# Substitutions in a nanobody against a TumE family protein

The target was a bacterial toxin-antitoxin system protein of the TumE family.

Target sequence: MLILKLLSDADFIVSYEVHDYRQWDRGFYYNIRIVFIDSSMLIAREYIDEPQRDYSFHWQNSDNKLLKRWDNAPHYRELMTFPYHMHMESWVIESMVVSLEDVLTQIEGILKDKKS

Starting nanobody, numbered sequentially rather than by an antibody scheme: QVQLVESGGGSVQAGGSLRLSCAASGSTVSNLIMGWFRQAPGKEREGVAALDAGAGSKYYADSVKGRFTVSLDNAKNTVYLQMNSLKPEDTALYYCAAAYYGTDSPRDPDGYDYWGQGTQVTVSA

Modelled complex:
């Protein structure tokens, strides 16, 4: 996979682990965990079954505290449904498509800024 | 260090429009969560709008939905708050704020690490 080569070549990434990968005629699914040079971790999930695409990218520190999340999947949002509709003062996702590469580029930029 | 400078405040009659600018330095606005807050005399600071460009998401307080729009210009490293159909109740000192990390509550000032000095908006009847 081209993404695995990208992960191996990135100097801000220490390691990665493929927890699940499946493919079929109309798509694929992966679950990859990526560890960065500051010991933070990204849990990256993406599901494609044409024409549907769902993704969830969860960036957390070494204590498993959430740093940032990129998510367009109703499935993942429903797992946190109990307080979901209690206060309608939260983020509204626009129709912007976010790739794993976009997320990694953003994380690299943040790590660079905070190091300086 | 992230630094933020607001501009574009002023006086306008009710029904008018203003556009506030927040110029950032020390980071690109696409790496930041950017928030707009306001504080009127004798009141607590309240979240008005926010933009997380990297996540493709926005927030608006109920009191400003449909009237205010947040946007960005990457080339100028600047975030804007377009304020239309202004009301006297919108009179306040407006602040720009930024953070690298997301929170569940974009309206909570405690979730932001960097703050501008503020720009005054005055809306007369």
């Amino acid at each position: 996979m081209l993404i695995l080569k990208l992960l191996s070549d990135a100097d801000f990434i220490v390691s990665y682990e493929v927890h699940d990968y499946r493919q079929w005629d109309r798509g694929f699914y992966y679950n990859i965990r990526i560890v960065f040079i500051d010991s933070s971790m990204l849990i990256a999930r993406e599901y494609i079954d044409e024409p549907q695409r769902d993704y969830s990218f969860h960036w957390q520190n070494s204590d498993n505290k959430l740093l940032k999340r990129w998510d367009n999947a109703p499935h993942y949002r429903e797992l946190m449904t109990f307080p979901y509709h209690m206060h309608m003062e939260s983020w509204v996702i626009e129709s912007m498509v976010v790739s794993l590469e976009d997320v990694l580029t953003q994380i690299e930029g943040i790590l660079k800024d905070k190091k300086s | 260090q992230v630094q933020l400078v607001e501009s574009g405040g002023g006086s306008v009659q009710a029904g008018g429009s203003l556009r506030l600018s927040c110029a950032a330095s020390g980071s690109t606005v696409s790496n930041l969560i950017m928030g707009w807050f306001r504080q009127a005399p004798g009141k607590e600071r309240e979240g008005v709008a926010a933009l997380d460009a990297g996540a493709g998401s926005k927030y608006y307080a109920d009191s400003v939905k449909g009237r205010f729009t947040v946007s960005l210009d990457n080339a100028k490293n600047t975030v804007y708050l377009q304020m239309n159909s202004l009301k006297p109740e919108d009179t306040a000192l407006y602040y720009c704020a930024a953070a690298y990390y997301g929170t569940d509550s974009p309206r909570d000032p405690d979730g932001y690490d960097y703050w501008g000095q503020g720009t005054q908006v005055t809306v007369s009847a």

All structures and binding effects reported here were predicted; none was measured.

## 1. Ser27Ala and Tyr59Phe

For Ser27Ala with Tyr59Phe, the model expected binding to rise. In CDR1, Ala27 gave up a hydrogen bond to target Asp113, but the backbone of binder Thr28 gained one. In CDR2, Phe59 kept the packing against target Glu89 and Trp91 and added Ser90, suggesting that the ring needed no hydroxyl. This mutant became the template for subsequent substitutions.

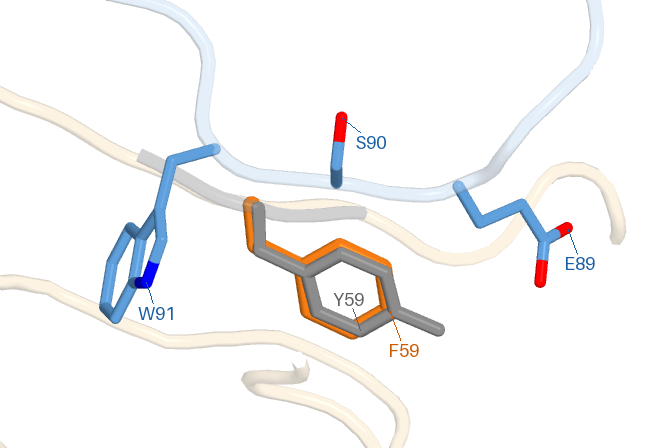
Tyr59Phe beside target Glu89, Ser90 and Trp91, with the old side chain gray, the new one orange and target residues blue. In every panel, a dashed line is a polar contact in that particular model; some don't hold up in repeat predictions, and the text doesn't count them.

## 2. Thr28Val, Gly54Phe, Tyr101Arg and Gly102Glu

Together, Thr28Val, Gly54Phe, Tyr101Arg and Gly102Glu made predicted binding much weaker. Phe54 gained packing around target Trp70 and Val98, and Glu102 formed a salt bridge with target Arg69. In CDR3, however, Arg101 only grazed target Leu67, whereas tyrosine had rested against it, Trp59 and Lys114. Losing this largely hydrophobic contact may have outweighed the gains. The template was retained.

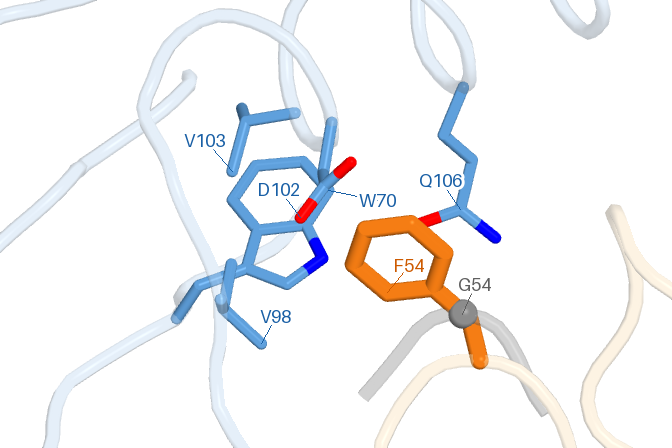
Gly54Phe with target Trp70, Val98, Asp102, Val103 and Gln106.

## 3. Lys58Thr, Phe59Tyr, Tyr101Asp and Gly102Phe

The binder was changed by Lys58Thr, Phe59Tyr, Tyr101Asp and Gly102Phe, and a large predicted impairment followed. Thr58 reduced a salt bridge with target Glu94 to a hydrogen bond. Asp101, short and charged, abandoned most of the tyrosine's packing, and contact between Phe102 and target Leu66 apparently did not compensate. None was kept.

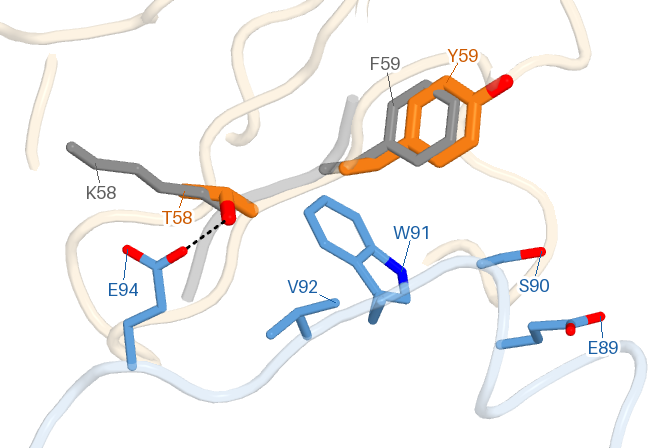
Lys58Thr and Phe59Tyr with target Glu89, Ser90, Trp91, Val92 and Glu94.

## 4. Ile33Arg, Met34Val, Ala53Pro and Gly56Tyr

When introduced together, Ile33Arg, Met34Val, Ala53Pro and Gly56Tyr improved predicted binding. Arg33 packed against target Trp91, as isoleucine had. Tyr56 preserved a backbone hydrogen bond to target Glu94 and lost one to Ser95, while reaching the hydrophobic Met96 and Val98. Val34 and Pro53 made no lasting target contact. The gain could not be assigned to one substitution, and all four entered the template.

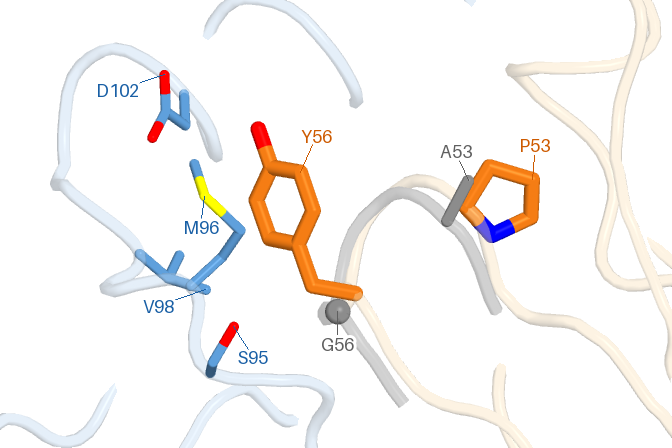
Gly56Tyr and Ala53Pro with target Ser95, Met96, Val98 and Asp102.

## 5. Asp52Arg, Gly54Ile, Ser57Glu and Lys58Asn

With Asp52Arg, Gly54Ile, Ser57Glu and Lys58Asn, predicted binding went down sharply. The complex could not be modelled reliably, so the new contacts were unknown. In the template, which was retained, Asp52 formed a salt bridge with target Lys68; arginine would plausibly turn that attraction into repulsion.

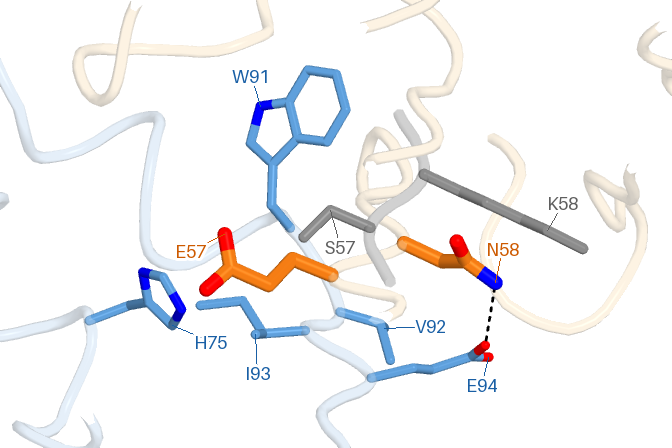
Lys58Asn and Ser57Glu with target His75, Trp91, Val92, Ile93 and Glu94.

## 6. Thr28Ser and Tyr100Asp

For Thr28Ser with Tyr100Asp, the model expected binding to fall steeply, and it found no dependable placement. Binder Tyr100 had lain against Ile110, Asp113 and Lys114 on a target helix. Aspartate would remove the ring and bring like charges together near target Asp113, a possible cause. The pair was discarded.

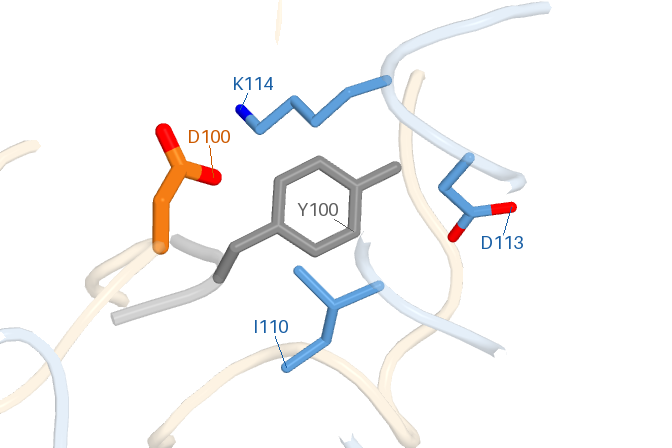
Tyr100Asp with target Ile110, Asp113 and Lys114.

## 7. Pro106Leu

Pro106Leu made predicted binding weaker and was not kept. This CDR3 proline had packed against target Ser90 and Trp91, whereas leucine scarcely reached Trp91. Hydrophobicity alone seemed insufficient; the compact ring, or its restraint on the loop, probably mattered.

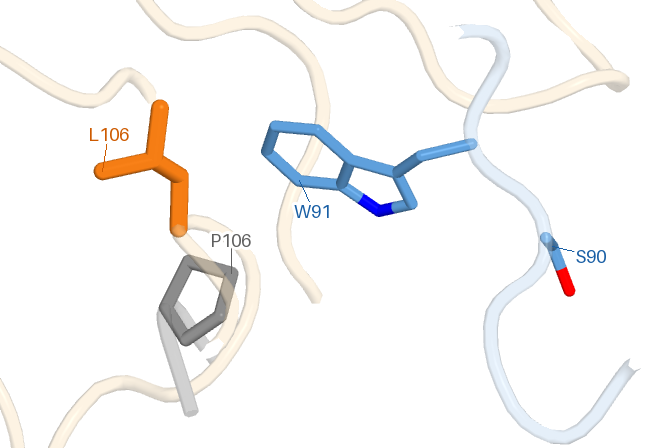
Pro106Leu with target Ser90 and Trp91.

## 8. Arg33Ser

The substitution Arg33Ser brought a large predicted impairment. Serine lost most of the packing against target Trp91, and hydrogen bonds from binder Tyr100 and Gly102 also disappeared. Since both isoleucine and arginine had packed here, the position seemed to need bulk. Arg33 was retained.

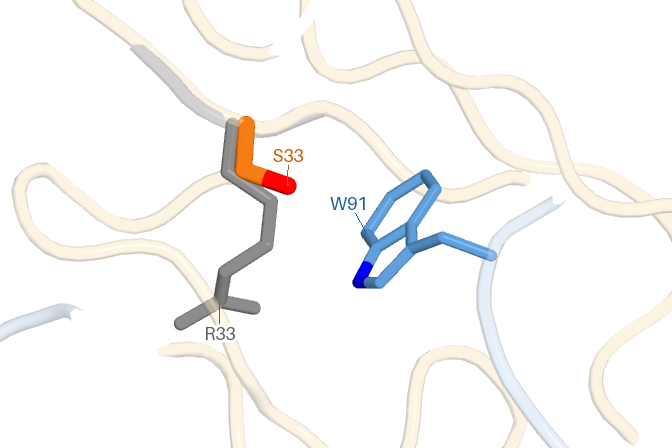
Arg33Ser with target Trp91.

## 9. Asp52Ser and Tyr101Ile

When introduced into the template, Asp52Ser and Tyr101Ile greatly impaired predicted binding and left the binder's placement uncertain. The pair removed both the charge facing target Lys68 and the ring against target Trp59 and Leu67. Either loss could have been responsible, and both original residues stayed.

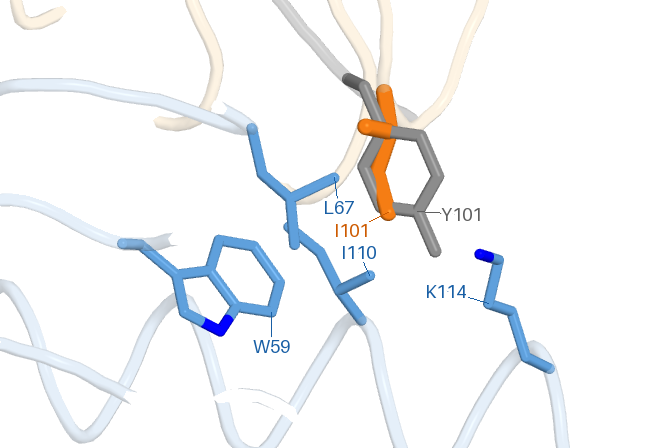
Tyr101Ile with target Trp59, Leu67, Ile110 and Lys114.

## 10. Ala27Ser, Arg33Ile, Tyr56Gly and Phe59Tyr

With Ala27Ser, Arg33Ile, Tyr56Gly and Phe59Tyr, all reversions to the starting residues, predicted binding went down. Ser27 recovered its hydrogen bond to target Asp113, but Gly56 lost the packing against target Met96 and Val98. The retained Val34 and Pro53 were therefore not enough to sustain the template's performance, and the reversions were dropped.

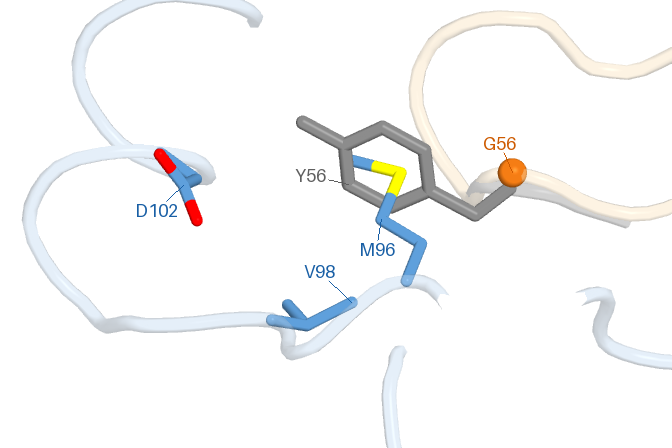
Tyr56Gly with target Met96, Val98 and Asp102.

## 11. Phe59Thr and Tyr101Trp

For Phe59Thr with Tyr101Trp, the model expected binding to fall markedly. Thr59 still touched target Trp91 but lost Ser90, while Trp101 extended its packing to target Ile110 and Lys114. Either the missing ring at binder position 59 was costly, or tryptophan fitted poorly despite its added contacts. Neither was adopted.

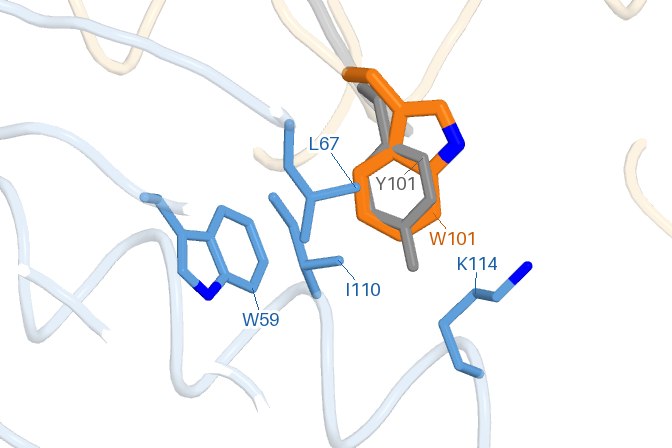
Tyr101Trp with target Trp59, Leu67, Ile110 and Lys114.

## 12. Thr28Ile

Thr28Ile made essentially no difference to predicted binding. This residue bonded to target Asp113 through its backbone, which probably explained the tolerance for a different side chain. The template kept threonine.

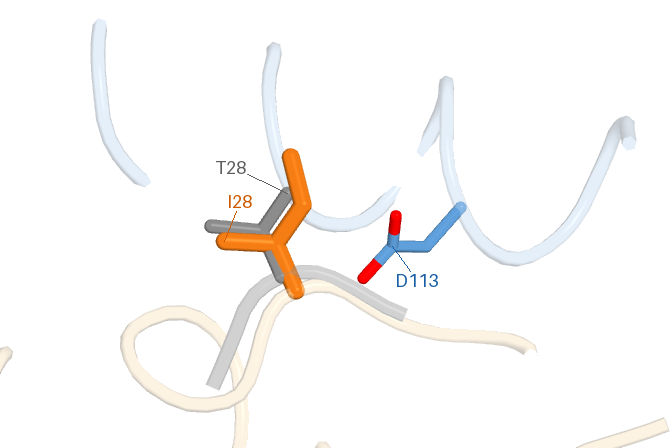
Thr28Ile with target Asp113.

## 13. Ser30Asp, Tyr100Phe, Asp104Ser and Pro106Ser

The binder was changed by Ser30Asp, Tyr100Phe, Asp104Ser and Pro106Ser, and severe predicted impairment followed. Phe100 kept its packing but could not hydrogen-bond to target Asp113. Ser104 lost a salt bridge with target Arg69, and Ser106, like leucine earlier, made only marginal contact with target Trp91. These losses may have added up, and the mutant was set aside.

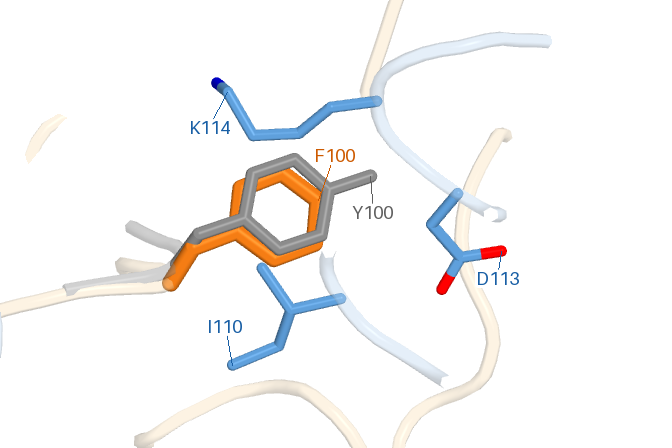
Tyr100Phe with target Ile110, Asp113 and Lys114.

## 14. Tyr56Ser

When introduced alone, Tyr56Ser had little effect on predicted binding. Serine preserved the backbone hydrogen bond to target Glu94 and packed against Ser95 in place of Met96 and Val98. The aromatic ring thus appeared dispensable, although it remained in the template.

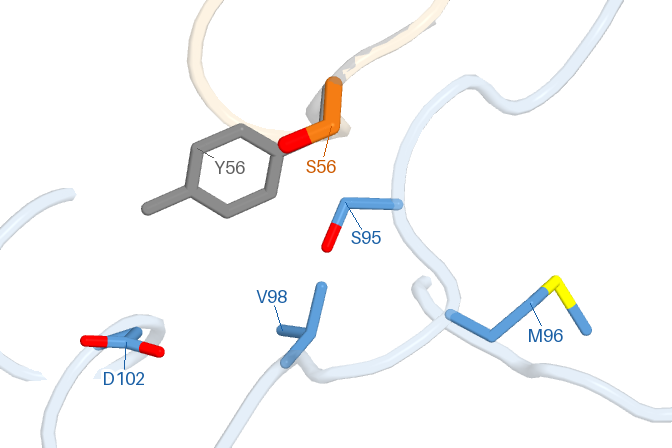
Tyr56Ser with target Ser95, Met96, Val98 and Asp102.

## 15. Thr28Glu, Ser30Asn, Lys58Arg and Asp104Asn

With Thr28Glu, Ser30Asn, Lys58Arg and Asp104Asn, predicted binding went down. Arg58 shifted its backbone hydrogen bond from target Val92 to Glu94, and Asn104 lost the salt bridge with target Arg69. Glu28 kept its backbone bond to target Asp113 but brought a like charge nearby. Any of these could have contributed, and the template stood.

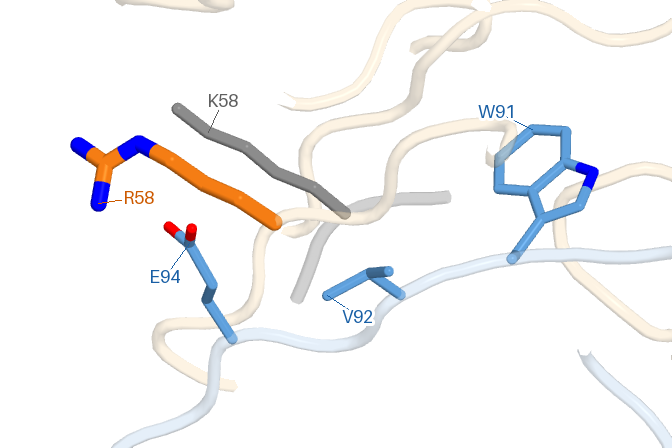
Lys58Arg with target Trp91, Val92 and Glu94.

## 16. Ser105Arg

For Ser105Arg, the model expected binding to rise. Neither residue made persistent target contact from this CDR3 position. Elsewhere, the backbone of binder Gly54 gained a hydrogen bond to target Gln106, while binder Tyr100 lost its bond to target Asp113. The contacts did not clearly explain the gain. Arg105 joined the template.

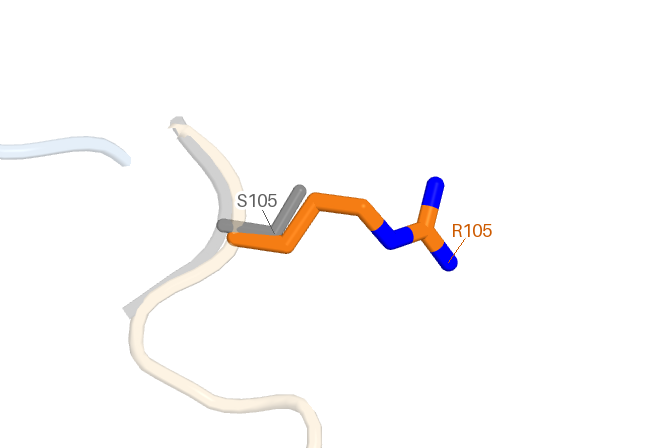
Ser105Arg, with no target residue near enough to be drawn.

## 17. Ala50Tyr and Tyr56Arg

Ala50Tyr and Tyr56Arg made predicted binding much weaker. Arg56 formed a salt bridge with target Asp102, but the binder shifted, and its residues 33, 50 and 52 all lost their packing against target Trp91. Tyrosine may have been too large for the space alanine had occupied, though the arginine could also have driven the shift. Both were rejected.

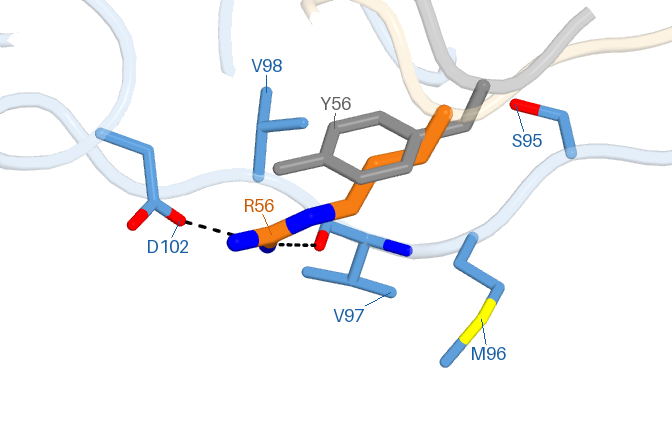
Tyr56Arg with target Ser95, Met96, Val97, Val98 and Asp102.

## 18. Tyr101Gly, Gly102Ser, Thr103Ser and Asp104Glu

The binder was changed by Tyr101Gly, Gly102Ser, Thr103Ser and Asp104Glu, and predicted impairment followed. Ser102 and Ser103 preserved backbone hydrogen bonds to target Leu67 and Trp91, and Ser102 added a bond to the target Arg69 backbone. Gly101, however, lost the packing against target Trp59 and Leu67, the likeliest cost. The template was unchanged.

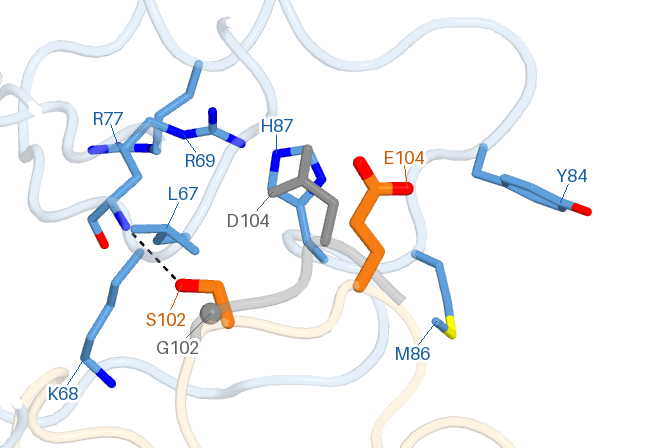
Gly102Ser and Asp104Glu with target residues including Leu67, Lys68, Arg69 and Met86.

## The final design and the target's preferences

The best design was mutant 16, predicted to bind far better than the starting nanobody, with a confidently modelled interface. It carried Ser27Ala, Ile33Arg, Met34Val, Ala53Pro, Gly56Tyr, Tyr59Phe and Ser105Arg.

Final sequence: QVQLVESGGGSVQAGGSLRLSCAASGATVSNLRVGWFRQAPGKEREGVAALDPGAYSKFYADSVKGRFTVSLDNAKNTVYLQMNSLKPEDTALYYCAAAYYGTDRPRDPDGYDYWGQGTQVTVSA

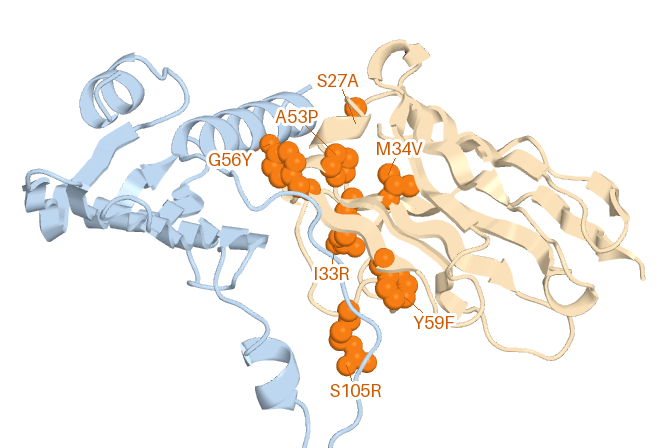
The final complex, with the target pale blue, the binder pale orange and side chains differing from the start as orange spheres.

The predictions favored enclosing target Trp91 with a bulky residue at binder position 33, a small one at 50, an aromatic ring at 59 and proline at 106. They also favored binder Tyr100 against the helix bearing target Ile110, and binder Tyr101 against target Trp59 and Leu67. Salt bridges joined binder Asp52, Lys58 and Arg107 to target Lys68, Glu94 and Glu89, respectively. Binder positions 28 and 56, which bonded through their backbones, tolerated some variation, and arginine was preferred to serine at 105 for unclear reasons.

The predictions argued against shrinking binder residue 33 to serine or replacing Pro106. Every mutant altering binder Asp52, Lys58, Tyr100 or Tyr101 also fared worse, although none isolated those substitutions. New peripheral salt bridges did not rescue mutants that had lost packing against the target's tryptophans.